# A minibinder on the helical face of a phycobilisome protein

The binder covered a long, mostly helical surface of a cyanobacterial phycobilisome protein, where hydrophobic patches lay among charged side chains beside a short loop. The 91-residue minibinder met it with two strands, two helices and a C-terminal tail. All structures and outcomes here were computed, and none was verified by experiment.

Target: MQTDFEDFFHRSEHHYLQKSEILLFRQHIGILRQRLATYEALRNKEIEIFQAVANQLEVECTTESTQQLGKALKHWICVMRYCAMAMLLNNPEFLQHRLLEWLTDIVTAHQMQTLEQKLYEILNDQLTQMLPPRQNELIKPFLQQAQQTLLSDTSKAEVLT

Starting binder: RFIDIYYDEDGNPIISVGEKRLSKKKLEEAYRKYEEKKEEESGREEELKELDKEFDELEESGGSYEELLAVLLKRIKILIKDYGPDPRKLQ

Here is the predicted structure of the unmutated complex.
């Protein structure tokens, strides 16, 4: 199985290293190393992070079905993995086109938005506690992109109630 | 209800939702099996360590930015291969 990541890197190695991509990375080698460290931290702590999220869901989300809870967690583990990849590559269009366009339809069709918004809020809280501030700076914009794309209609009651 | 998250041998997340917490013994056994499979793939971890050494040596010897970038791109390719399944196959 081949991913679009491998195609992108093959093209970069053969064609684009001479110009804009080389200049970008040349200026930001230190930032790329920070992105790598953040990617590895997220990978290594994935179970710890999501078990902490799940523990809080046990307390706060008692009326949802077992299938809803399991599905929401599977969704957001996948979202995190794709966010980590997009963060490593600094490529929000990859995240948008490869995951979010497809997952948005599923979240909407199954009325998962309220549960997954709560999960997102808990996830952010856990990341703040478990990652250094610099690593949070690198990953959170991609998680915010995911939340806005997947869950945008949960952001507010628009009119004063 | 209790939610337990662990990995199968290939590193895919398994989410258990039930009326009882999974036993610590069961979770430890699943983790042990995952670690055994990961050790079979130790050649990848050694490859990543060797790339880190190559980067450090290039940096200390004044390697060009293109040389440093090439090492980091090799590392990225390895890390991406290991990480996770196509999201459309999470079932």
């Amino acid at each position: 199985m081949q991913t679009d990541f491998e195609d992108f890197f093959h093209r970069s190695e053969h064609h684009y290293l001479q110009k804009s991509e080389i200049l970008l990375f040349r200026q930001h080698i230190g930032i790329l190393r920070q992105r790598l460290a953040t990617y590895e931290a997220l990978r290594n702590k994935e179970i710890e992070i999501f078990q902490a999220v799940a523990n809080q869901l046990e307390v706060e989300c008692t009326t949802e079905s077992t299938q809803q809870l399991g599905k929401a967690l599977k969704h957001w583990i996948c979202v995190m993995r794709y966010c980590a990849m997009a963060m490593l590559l600094n490529n929000p269009e990859f995240l948008q086109h490869r995951l979010l366009e497809w997952l948005t339809d599923i979240v909407t069709a199954h009325q998962m938005q309220t549960l997954e918004q709560k999960l997102y809020e808990i996830l952010n809280d856990q990341l703040t506690q478990m990652l250094p501030p610099r690593q949070n700076e690198l990953i959170k914009p991609f998680l915010q992109q995911a939340q806005q794309t997947l869950l945008s209609d949960t952001s507010k009651a628009e009119v004063l109630t | 209800r209790f939610i337990d998250i662990y990995y199968d041998e290939d590193g895919n997340p398994i989410i258990s939702v039930g009326e009882k917490r999974l036993s610590k013994k069961k979770l430890e056994e699943a983790y042990r099996k995952y670690e055994e499979k990961k050790e079979e793939e130790s050649g990848r971890e050694e490859e990543l360590k060797e790339l880190d050494k190559e980067f450090d040596e290039l940096e200390e010897s004044g390697g060009s930015y293109e040389e440093l970038l090439a090492v980091l791109l090799k590392r990225i390719k390895i890390l991406i291969k290991d990480y996770g399944p196509d999201p459309r196959k999470l079932q």

Mutations always refer to the binder. Each step was compared with the baseline, the best design up to that point.

## The first helix and the tail

Step 1 was D56E, in the first helix, where Asp56 grazed target Arg33. Once it was introduced, predicted binding was neither tighter nor weaker, and the baseline stayed. Glu56 found no lasting partner, so extra reach apparently added nothing.

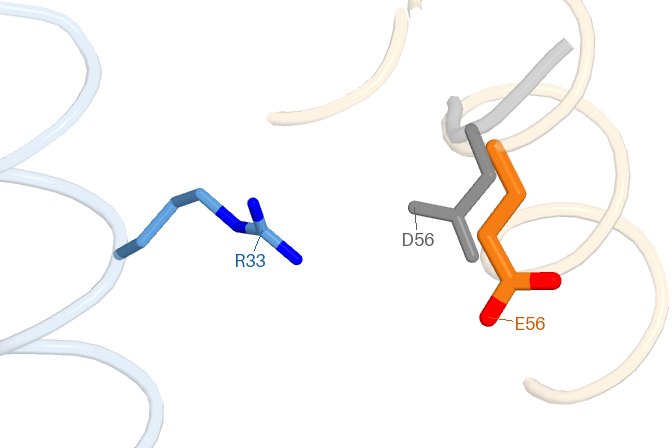
D56E beside target Arg33, with the old side chain gray, the new one orange and target residues blue. Each close-up shows one of several predicted models, with close polar atoms joined by dashes; the text goes by what most predictions agree on, which may be fewer bonds.

Step 2, Q91N, shortened the C-terminal residue, which had no stable hold on the target. Put simply, the binder was predicted to stick more tightly, and this became the baseline. Asn91 formed a backbone hydrogen bond with target His75, possibly anchoring the tail, although binder Tyr83 left target Tyr39, Arg43 and Arg81.

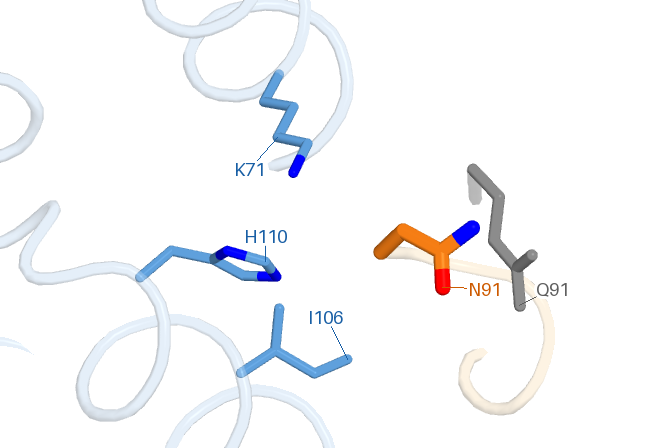
Q91N with target Lys71, Ile106 and His110, the old binder overlaid on the new pose.

## The first strand and its neighbours

Step 3 was R1Y/R21I/L79I. Arg1 had hydrogen-bonded to the target's loop backbone at Cys61 and Glu64, Arg21 had paired with target Glu58, and Leu79 in the second helix had met target Tyr39. I'd call this a heavy loser for predicted binding. Ile79 lay against target Leu36, Tyr39 and Glu40, but Tyr1 and Ile21 reproduced neither arginine's polar bonds, a plausible but unisolated cause.

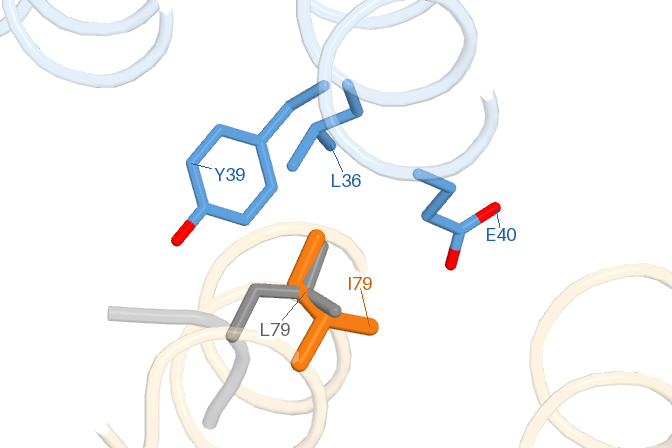
L79I with target Leu36, Tyr39 and Glu40, the old binder overlaid on the new pose.

Step 4 was I3R/R21V/L90I. Ile3 had rested on target Ala54, Glu58, Leu69 and Leu73, with backbone bonds to Gln51 and Glu58. Arg21 had paired with target Glu58, and the tail's Leu90 had touched target Lys74 and Cys78. Per the run, the set appeared to compromise predicted binding severely. Arg3 only skimmed target Gln51, Val21 lost the salt bridge, and Ile90 kept just target Cys78. Putting a charge on a hydrophobic patch probably contributed.

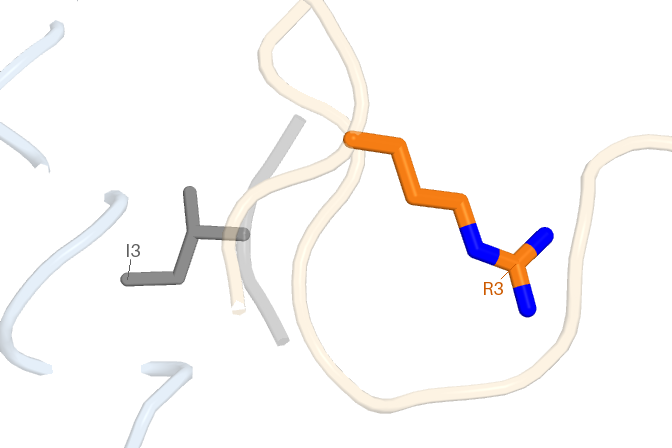
I3R, with no target residue near enough to draw and the old binder overlaid on the new pose.

Step 5, D4F, replaced a strand aspartate that brushed target Gln51. With it introduced, the design became a much weaker binder in the model. Phe4 also only brushed that residue, while binder Ile5 lost target Leu73 and Arg21 lost its salt bridge. The strand may have shifted, though the contacts did not show why.

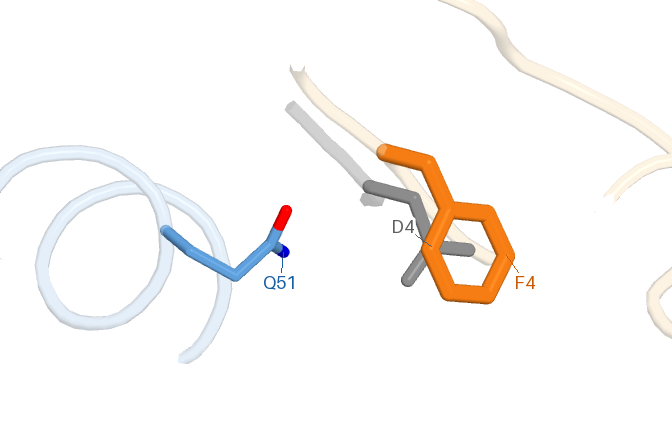
D4F next to target Gln51.

Step 6, I5F, enlarged a side chain seated on target Phe50 and Leu73, at a position backbone-bonded to target Gln51. Put simply, the binder was expected to stick less tightly. Phe5 kept the bond and target Phe50 but traded Leu73 for Ile47 and Ile77, suggesting that a ring fitted this patch less well.

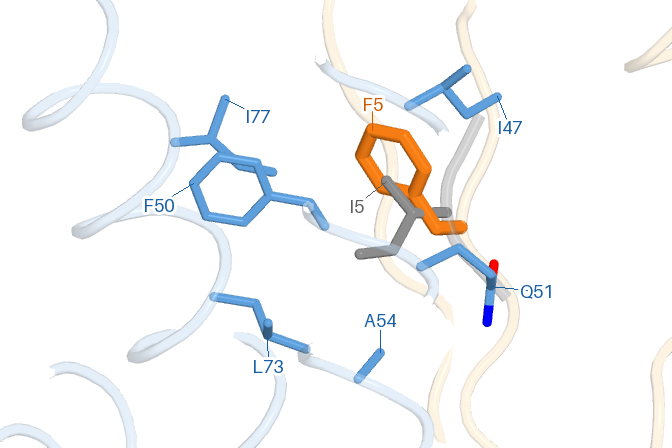
I5F among target Ile47, Phe50, Gln51, Ala54, Leu73 and Ile77.

## The second helix and the chain ends

Step 7, L68A, trimmed a second-helix leucine in light contact with target Arg26 and Ile29. I'd count it a loser for modelled binding. Ala68 lost touch with the target, binder Tyr65 engaged target Arg26, and binder Leu72 lost target Arg33. The leucine's bulk may have supported the surrounding packing.

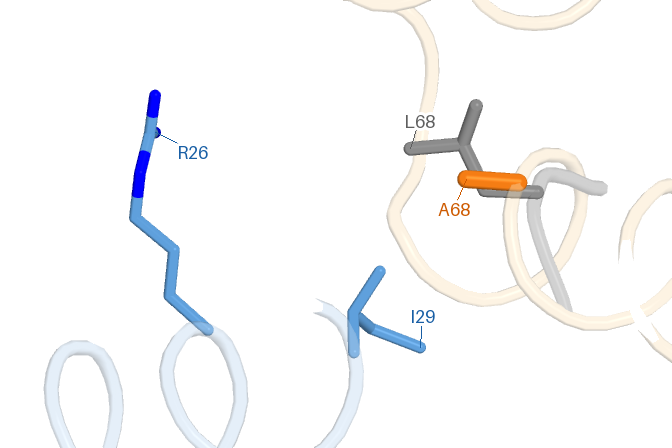
L68A near target Arg26 and Ile29.

Step 8, R1N, changed only the arginine bonded to the backbone of target Cys61 and Glu64. Per the run, predicted binding suffered. Asn1 leaned on target Thr66 without those bonds, probably lacking arginine's reach and array of hydrogen-bond donors.

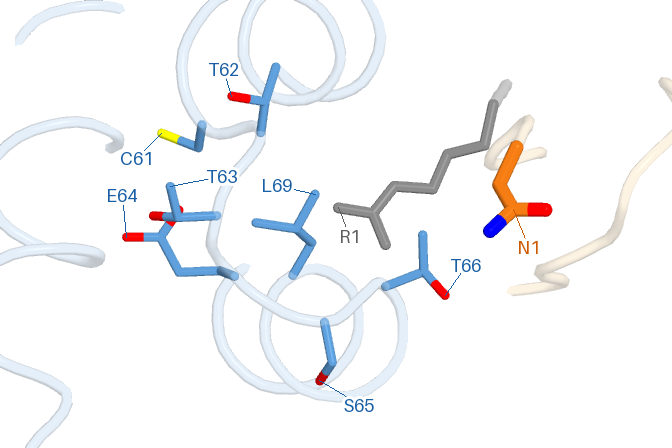
R1N beside target residues Cys61 through Thr66, and Leu69.

Step 9 was L68V/P85Y/L90I. Leu68 had grazed target Arg26 and Ile29. In the tail, Pro85 had touched target Cys78, and Leu90 target Lys74 and Cys78. Once these were introduced, the design was a weaker binder by prediction. Val68 just reached target Ile29, Tyr85 lay on target Arg81, and Ile90 came away. Loosening the tail from target Cys78 may have mattered, but no mutation was isolated.

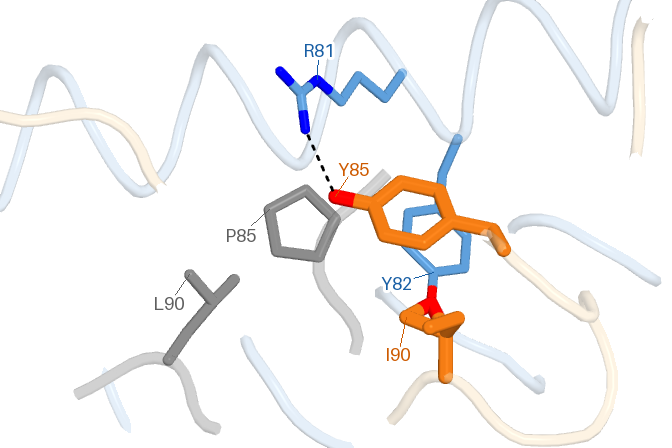
L90I and P85Y with target Arg81 and Tyr82, the old binder overlaid on the new pose.

Step 10 was K77A/Y83W/P85M. Lys77 in the second helix had no regular target partner, Tyr83 had touched target Met85 and Phe94, and Pro85 target Cys78. Put simply, the modelled binder stuck more tightly, and all three mutations joined Q91N in the baseline.

Ala77 remained out of contact. Trp83 settled among target Tyr39, Leu42, Arg43, Glu46, Arg81 and Ala84, while Met85 stretched across target Lys74, Ile77, Cys78 and Arg81. They also made backbone bonds to target Arg81 and Tyr82, respectively. A broad ring and a flexible hydrophobic chain probably filled this surface better, though the credit belonged to the set.

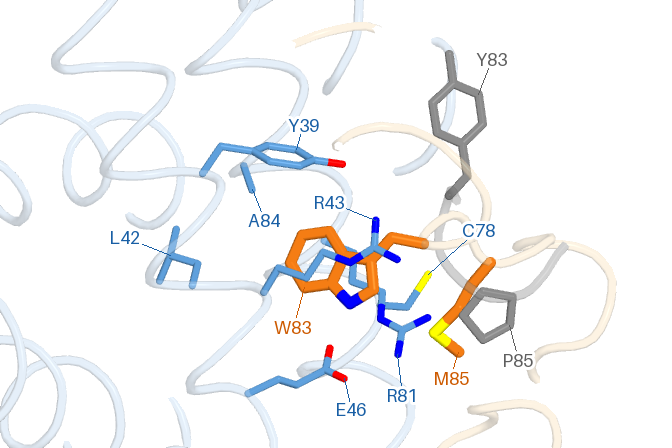
Y83W and P85M with target Tyr39, Leu42, Arg43, Glu46, Cys78, Arg81 and Ala84, the old binder overlaid on the new pose.

## The paired helices

Step 11, I76T, put a smaller, polar residue where the second helix met target Leu32, Leu36 and Leu88. I'd call it neutral for predicted binding, and the baseline stood. Thr76 retained only target Leu36, so full coverage of this patch seemed dispensable.

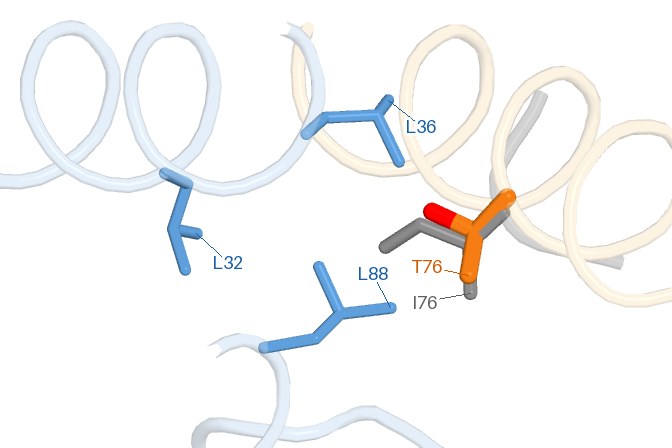
I76T facing target Leu32, Leu36 and Leu88.

Step 12, D52K, reversed a first-helix charge at the fringe of target Arg33. Per the run, its computed effect appeared neutral, and it was not kept. Lys52 made no lasting contact. Binder Asp56 lost its salt bridge to target Arg33 while Asp82 gained one to target Arg43, perhaps compensating.

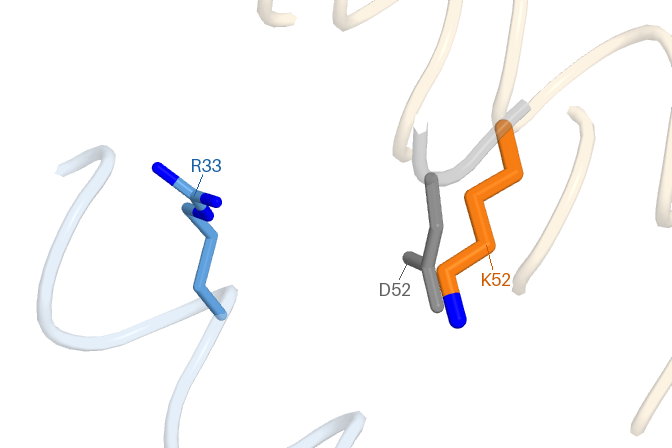
D52K near target Arg33.

Step 13 was F55H/Y65T/L79I. Phe55 had covered target Ile29 and Arg33, and Tyr65 target Phe25 and Ile29. Leu79 had met target Leu36, Tyr39 and Glu40, with a backbone bond to Arg43. With these introduced, predicted affinity hardly moved, and the baseline remained. His55 kept target Arg33, Thr65 added target Arg26, and Ile79 kept target Tyr39 and Glu40. This tolerance of L79I hinted that the arginine replacements had driven step 3, though the background differed.

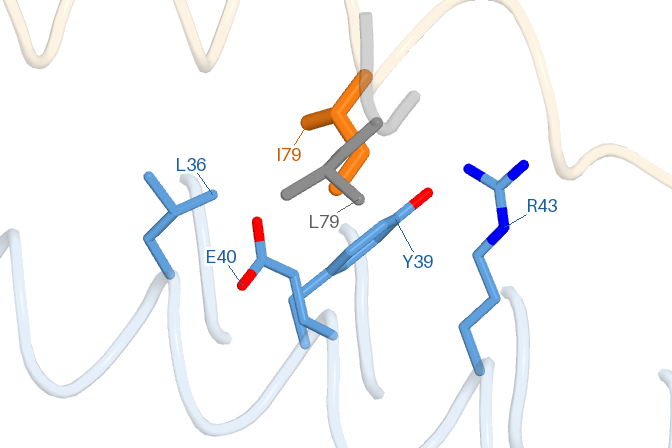
L79I with target Leu36, Tyr39, Glu40 and Arg43.

## The strands and their surroundings

Step 14 was R1L/V17Y/F55E. Arg1 had bonded to the backbone of target Cys61, Thr62 and Glu64, the second strand's Val17 had touched target Thr66, and Phe55 target Ile29 and Arg33. Put simply, the model had this binder sticking less tightly. Leu1 and Tyr17 both rested on target Thr66, and Glu55 paired with target Arg33. As in step 8, losing the loop hydrogen bonds was a likely cost.

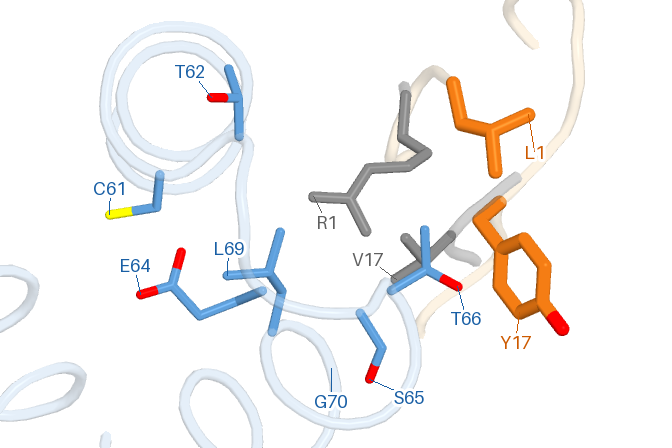
R1L and V17Y with target Cys61, Thr62, Glu64, Ser65, Thr66, Leu69 and Gly70.

Step 15 was Y7E/L69Y/R88E. Tyr7 on the first strand had hydrogen-bonded to target Glu46 and touched Ile47. Binder Leu69 had met target Ile29, and Arg88 had skimmed target Trp102. I'd call the combination a major loser for predicted binding. Tyr69 added target Leu32 and Glu88 stayed peripheral, but Glu7 put a negative charge beside target Glu46. Repulsion replacing a hydrogen bond was the likeliest explanation, though not tested alone.

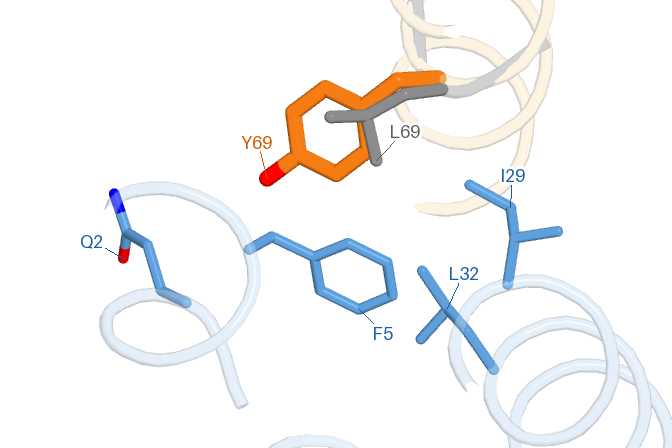
L69Y with target Gln2, Phe5, Ile29 and Leu32.

Step 16, F2K, replaced a strand phenylalanine that lightly touched target Glu58. Per the run, it appeared to weaken modelled binding. Lys2 gained a backbone bond to that glutamate, but neighbouring Arg1 lost all its bonds to the target loop. The phenylalanine may have helped position the N-terminus.

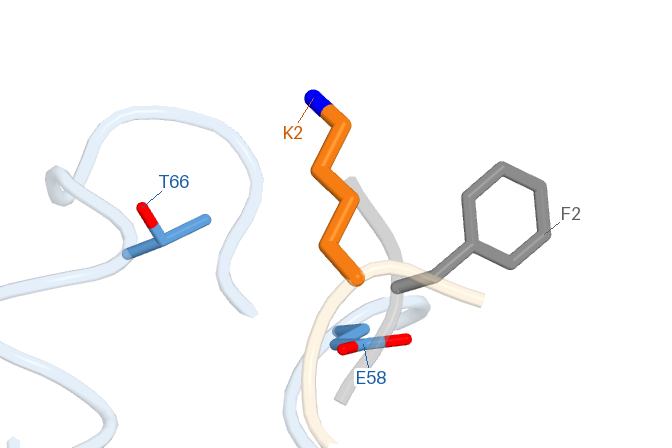
F2K beside target Glu58 and Thr66.

## What the target wants

The best design came from step 10 and carried K77A/Y83W/P85M/Q91N. It was predicted to bind far better than the start, with a confidently modelled interface.

Final binder: RFIDIYYDEDGNPIISVGEKRLSKKKLEEAYRKYEEKKEEESGREEELKELDKEFDELEESGGSYEELLAVLLKRIAILIKDWGMDPRKLN

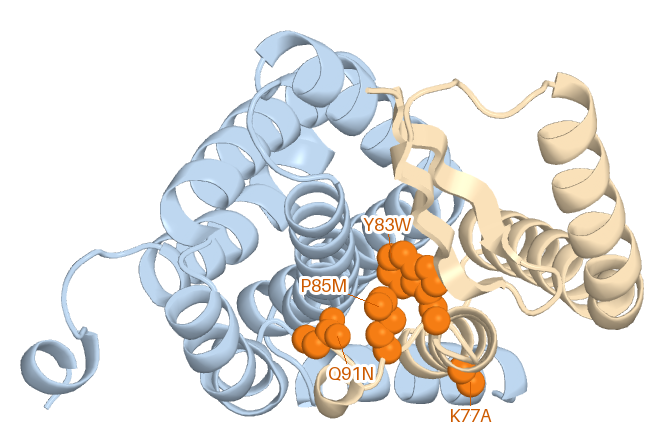
The final complex, with the target pale blue, the binder pale orange and side chains changed from the start as orange spheres.

The predictions favored a first strand left intact: Arg1 donating hydrogen bonds to the target's loop, aliphatic Ile3 and Ile5 against target Leu73, and Tyr7 bonding to target Glu46. Binder Arg21 opposite target Glu58 looked worth keeping, although it was never changed alone. In the tail, they favored large, hydrophobic Trp83 and Met85 around target Arg81, introduced together with Ala77, plus Leu90 on target Cys78 and Asn91 at target His75.

The helices supplied hydrophobic cover for target Ile29, Leu32 and Leu36 and tolerated more change, though shrinking binder Leu68 was disfavored. The predictions also argued against replacing Arg1, putting a ring at binder position 4 or 5, and putting lysine at position 2. On the less direct evidence of combined mutations, they disfavored a charge at position 3 or an acid facing target Glu46.